Q: The target is a TetR family transcriptional regulator from Actinomycetes. Where does the 65-residue minibinder sit on it?

Target: MAQILDAAAEVLAEQGYESTTTNAVAARAGVSPSTVYQFFANKESIAEALVARYLAALRAAYEEAFPPELAHLPLAELVDRMVDPILRLHLTHPGLRPLFARTDMPERLLASTQPLHQAVRERVDSVFAARAPELPADRRRRCTEVSVQLFRGLLPLVQAAEGADRLAFIDELKDVLRRYLMPVVGNPARD

Starting binder: MSDFLKDYNFENIKKNAKKFDDETAIAFAYIAKKAYSSGDEKGKELYQELQDELKKRGLSFSDYF

A: It covers a mostly helical site comprising target Met1 and the stretch from Gln38 to Ala60. Binder Asp7, Tyr8 and Asn9 lie beside target Phe39 to Ser45, while the binder's third helix crosses target Ala49, Ala52 and Ala56. All structures and binding outcomes here are computed, and none has been checked by experiment.

Q: Take the best design so far as the reference, and residues as the binder's unless marked as the target's. What does p.Tyr8Leu/p.Glu23Asp do?

A: Predicted affinity falls sharply, with no reliable placement on the target. In the reference, loop residue Tyr8 rests against target Phe40 and Ser45, and helical Glu23 forms a salt bridge with target Arg53. Losing the ring or shortening the acid could be responsible.

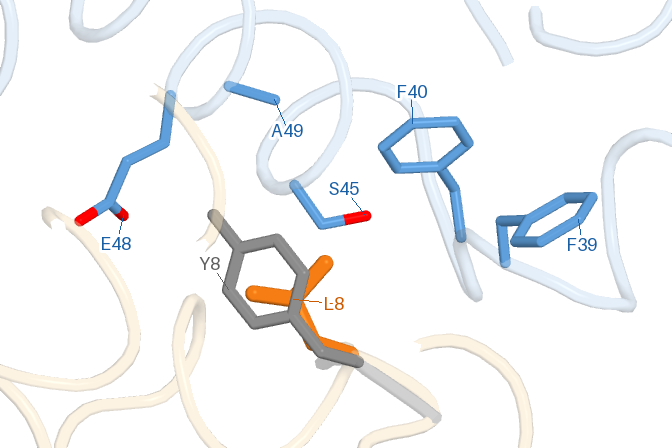
The p.Tyr8Leu change, with the old side chain gray, the new one orange, and target residues including Phe40 and Ser45 blue. Throughout, dashed lines are the polar contacts of just the one model drawn; a bond that most other predictions lack is treated as absent in the text.

Q: And p.Asn12Ile?

A: This mutant is expected to be a much weaker binder. Asn12, in the second helix, hydrogen-bonds to the backbone of target Gln38. The mutant's position is uncertain, but a bulky, branched side chain may fit poorly there.

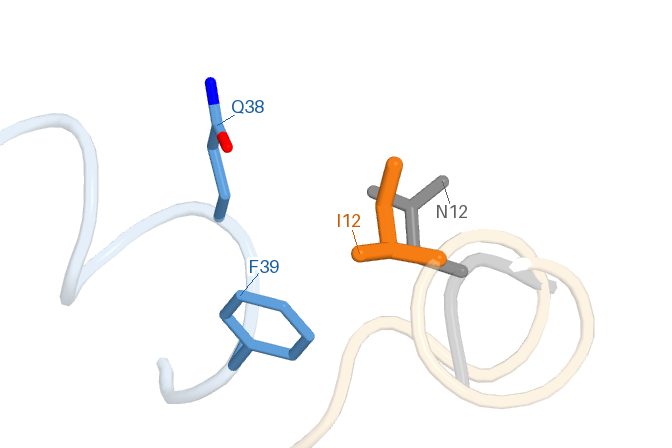
The p.Asn12Ile change beside target Gln38 and Phe39.

Q: What about p.Asp7Ser/p.Gln48Glu?

A: Predicted affinity rises, making this the reference. In the first helix, Ser7 keeps the backbone hydrogen bonds to target Ala41 and Ser45 but drops the bond to target Asn42. Ile13 gains packing against target Phe39, and Phe28 against target Ala49. Position 48 has no lasting contact before or after, though neither change is tested alone.

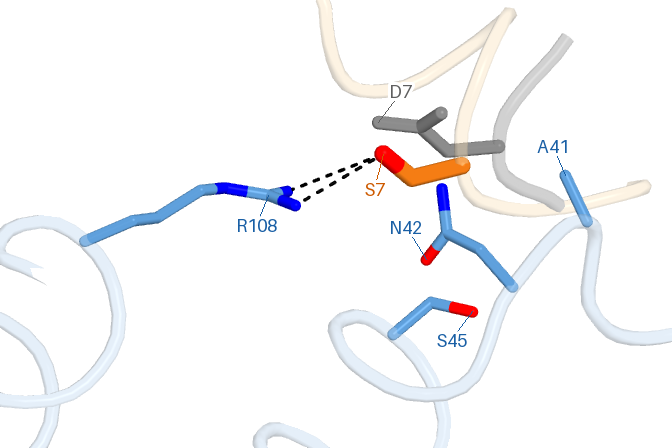
The p.Asp7Ser change near target Ala41, Asn42 and Ser45.

Q: How does p.Tyr30Phe/p.Phe65Ile fare?

A: It is predicted to weaken binding greatly. Either ring at position 30 only grazes target Ala52. Terminal Phe65, however, lies against target Leu55 and Ala56, whereas Ile65 just brushes target Arg59. Thr24 and Tyr64 also lose contacts. The missing terminal ring is a plausible cause.

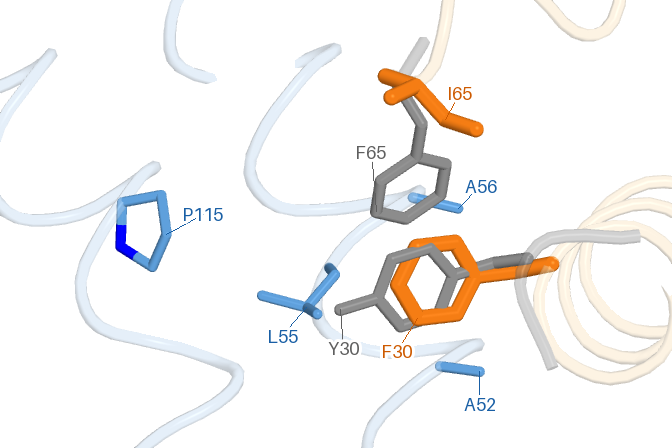
The p.Tyr30Phe/p.Phe65Ile changes with target Ala52, Leu55 and Ala56.

Q: What happens with p.Ile13Phe/p.Lys34Ala/p.Phe65Glu?

A: Predicted affinity falls steeply, and no dependable complex emerges. The changes enlarge a side chain touching target Phe39, remove a salt bridge to target Glu48, and put charge where a ring meets target Leu55. Any could contribute.

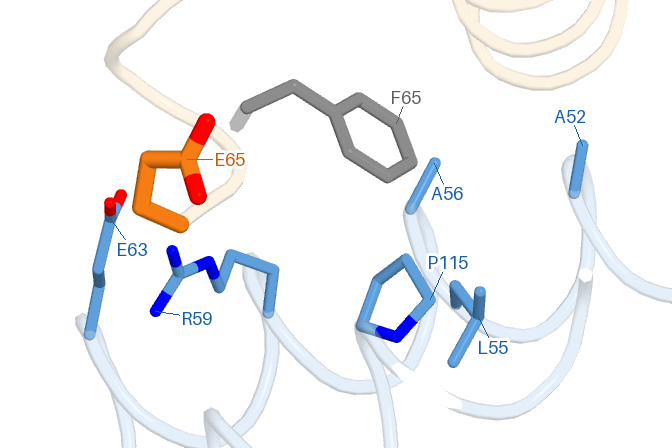
The p.Phe65Glu change overlaid on the reference pose, near target Leu55, Ala56 and Arg59.

Q: And p.Tyr8Thr/p.Thr24Gln?

A: A far weaker binder is expected, with its placement unresolved. Threonine probably cannot span target Phe40, Ser45 and Glu48 as Tyr8 does, while glutamine may crowd target Met1, which Thr24 touches.

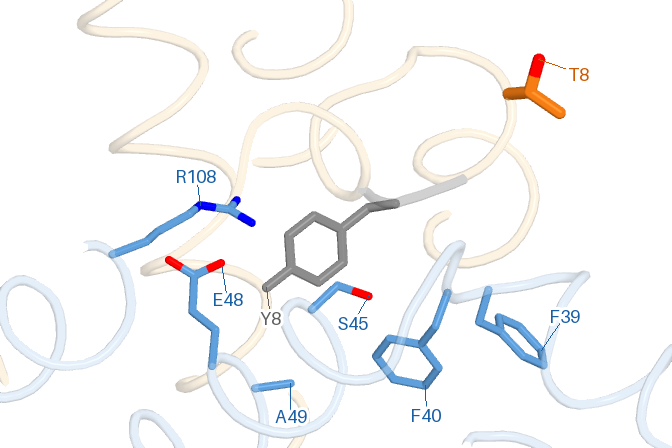
The p.Tyr8Thr change overlaid on the reference pose, near target Phe40, Ser45 and Glu48.

Q: What does p.Asn9Leu/p.Ile26Val do?

A: It is predicted to weaken binding severely, leaving no trustworthy pose. Loop residue Asn9 hydrogen-bonds to the backbone of target Gln38 and Phe39, and Ile26 covers target Ala56. Leucine may upset that polar arrangement, and valine has less reach.

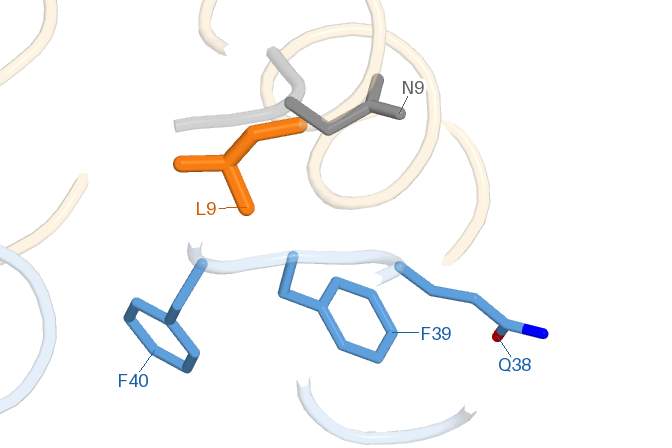
The p.Asn9Leu change overlaid on the reference pose, beside target Gln38, Phe39 and Phe40.

Q: How about p.Tyr64Leu?

A: Predicted affinity falls. Tyr64, in the tail, spans target Ala56 and Ala60 and makes a backbone hydrogen bond with target Arg59. Leucine retains only the contact with target Ala56, which Phe65 now loses. A new bond from Ser62 to target Arg59 apparently cannot replace the ring's broad coverage.

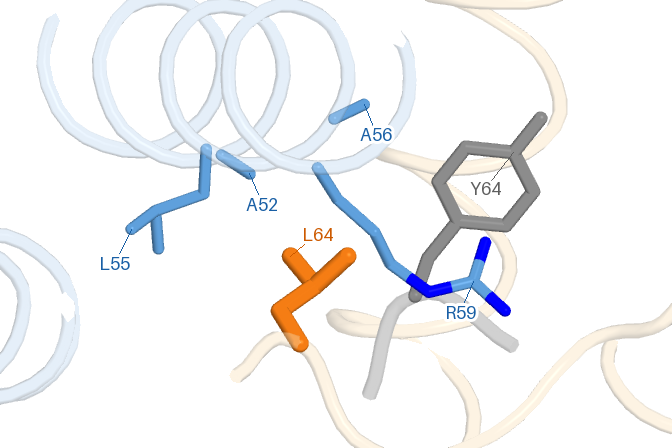
The p.Tyr64Leu change near target Ala56 and Arg59, with the old binder overlaid on the new pose.

Q: And p.Phe4Ile/p.Phe28Tyr?

A: This is expected to be a much weaker binder, without a settled position. Phe4 only skims the target, but Phe28 nestles among target Met1, Phe40 and Ala49. An added hydroxyl may be costly in that nonpolar patch, although the effects are not separated.

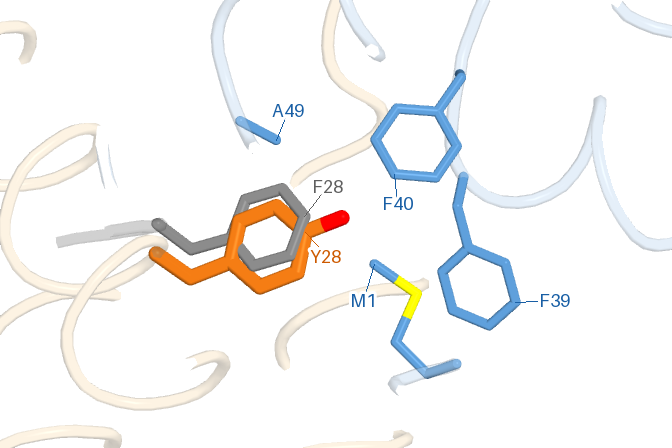
The p.Phe28Tyr change among target Met1, Phe40 and Ala49.

Q: What comes of p.Ser7Glu/p.Tyr8Leu/p.Phe20Met?

A: Predicted affinity falls a long way, and the new contacts cannot be assigned. Tyr8 again loses the ring that meets target Phe40, a recurring suspect. Adding charge beside target Ser45, or replacing Phe20 against target Met1, could also matter.

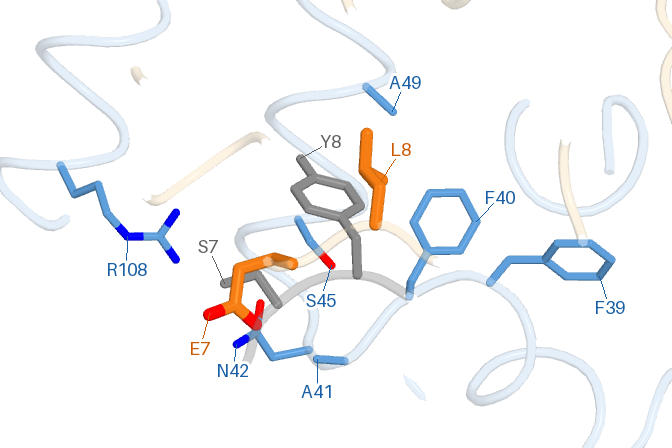
The p.Ser7Glu/p.Tyr8Leu changes near target Phe40, Ala41 and Ser45.

Q: What about p.Glu23Leu?

A: It is predicted to strengthen binding and joins the reference. Glu23 lies against target Arg53 and Ala57, by now without its salt bridge. Leucine keeps both contacts and adds target Ala56, though Thr24 loses touch with target Met1. This alanine-rich surface seems to prefer a nonpolar partner.

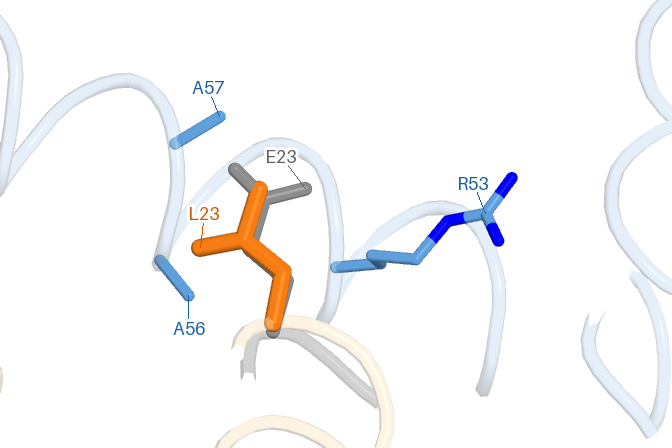
The p.Glu23Leu change against target Arg53, Ala56 and Ala57.

Q: And p.Asp3Arg/p.Ser7Met/p.Asn12Ala?

A: A stronger binder is expected, so all three changes carry forward. Where Asp3 has no stable contact, Arg3 forms a salt bridge with target Glu48 and touches target Arg108 despite their like charges. Met7 keeps the backbone bonds and adds packing against target Glu44 and Ser45. Ala12 trades a hydrogen bond to target Gln38 for packing. Together these apparently outweigh losses such as Tyr8's bond to target Glu48, but the credit cannot be divided.

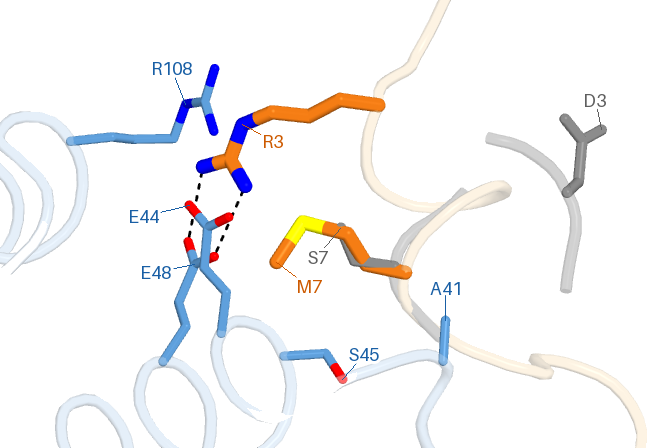
The p.Asp3Arg/p.Ser7Met changes with target Glu44, Ser45, Glu48 and Arg108.

Q: How does p.Ala27Phe/p.Asp63Glu fare?

A: Predicted affinity falls heavily, with no clear binding mode. Ala27 sits against target Ala52 and Arg53, probably leaving no room for a ring. Asp63 scarcely reaches target Glu63, making it the less likely cause.

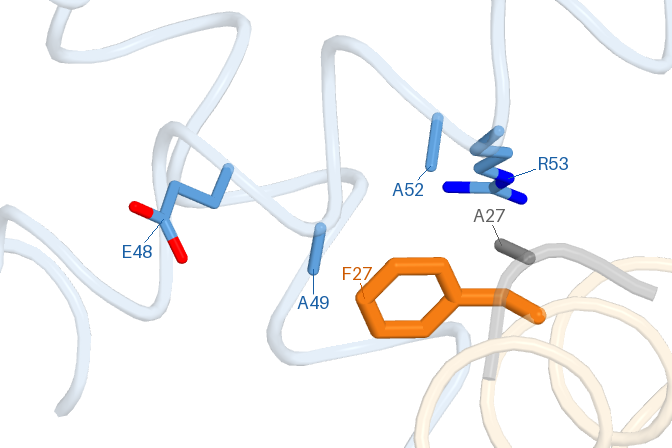
The p.Ala27Phe change beside target Ala49, Ala52 and Arg53.

Q: What does p.Tyr8Phe do?

A: Predicted affinity is essentially unchanged, and the reference keeps Tyr8. Phenylalanine gives up hydrogen bonds to the backbone of target Ser45 and Ala49, but still meets target Phe40 and Ser45 and adds target Glu48. This suggests the ring matters more than the hydroxyl.

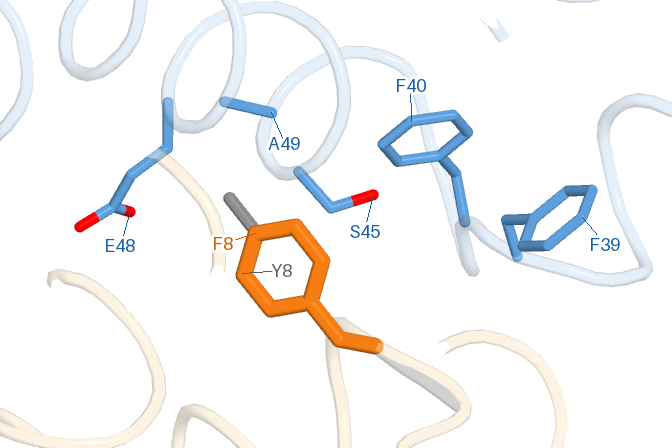
The p.Tyr8Phe change against target Phe40, Ser45 and Glu48.

Q: And p.Arg3Tyr/p.Leu23Lys/p.Ala27Arg?

A: This combination is predicted to weaken binding markedly and cannot be placed reliably. It removes the salt bridge to target Glu48 and introduces long, positive side chains around target Arg53. Crowding and repulsion are both plausible.

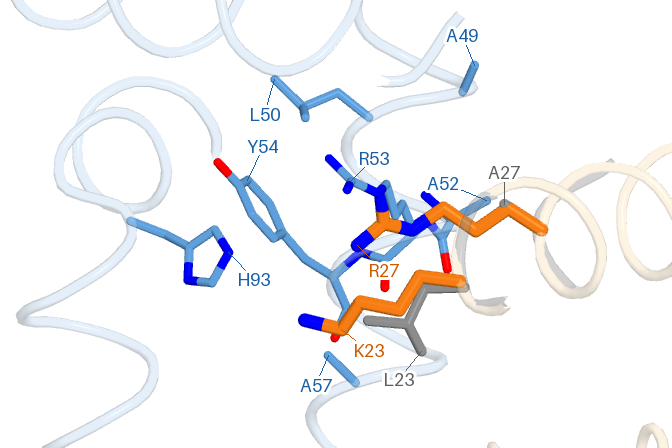
The p.Leu23Lys/p.Ala27Arg changes overlaid on the reference pose, near target Ala52, Arg53 and Ala57.

Q: What about p.Met7Asp/p.Leu23Glu?

A: It is expected to be a far weaker binder. Asp7 gains a salt bridge with target Arg108, but loses packing against target Glu44 and sits near the like-charged target Glu48. Arg3 loses its salt bridge, and Glu23 lacks leucine's contact with target Ala56. Acids here seem to cost more than they return.

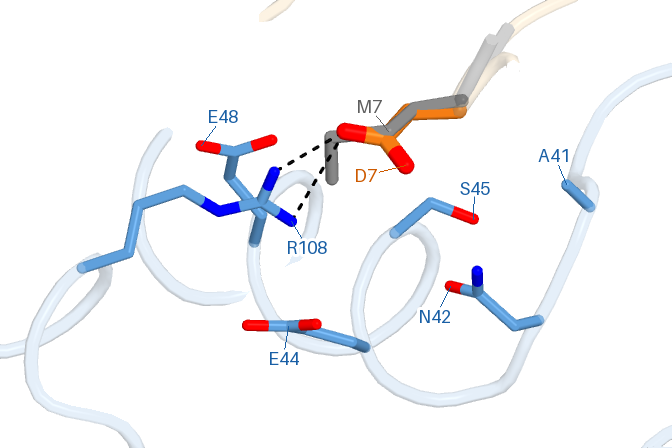
The p.Met7Asp change near target Glu44, Glu48 and Arg108.

Q: Which design comes out best overall?

A: The one carrying p.Asp3Arg/p.Asp7Met/p.Asn12Ala/p.Glu23Leu/p.Gln48Glu, whose predicted affinity is far above the starting binder's.

Its sequence: MSRFLKMYNFEAIKKNAKKFDDLTAIAFAYIAKKAYSSGDEKGKELYEELQDELKKRGLSFSDYF

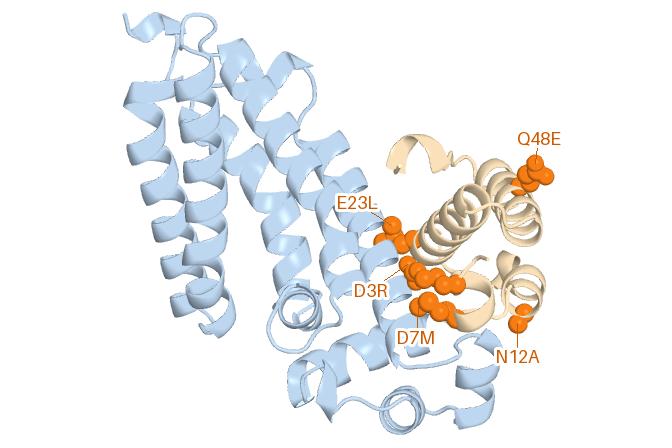
The final complex, with the target pale blue, the binder pale orange, and side chains that differ from the start as orange spheres.

Q: What does this target want from a binder?

A: The predictions favor an aromatic ring at position 8 against target Phe40, flanked by backbone hydrogen bonds from positions 7 and 9. Along the target's alanine-rich helix, they favor nonpolar Leu23 and a broad ring at 64. Evidence from combined changes also supports keeping Asn9, Ile26, a small Ala27, and phenylalanines at 28 and 65. Arg3, Met7 and Ala12 are favored as a set, with the first two facing target Glu48 and Glu44.

The predictions argue against isoleucine at 12 and leucine at 64. Less directly, they discourage losing the rings at 8 or 65, adding bulk at 27 or a hydroxyl at 28, and placing acids at 7 or charge at 23.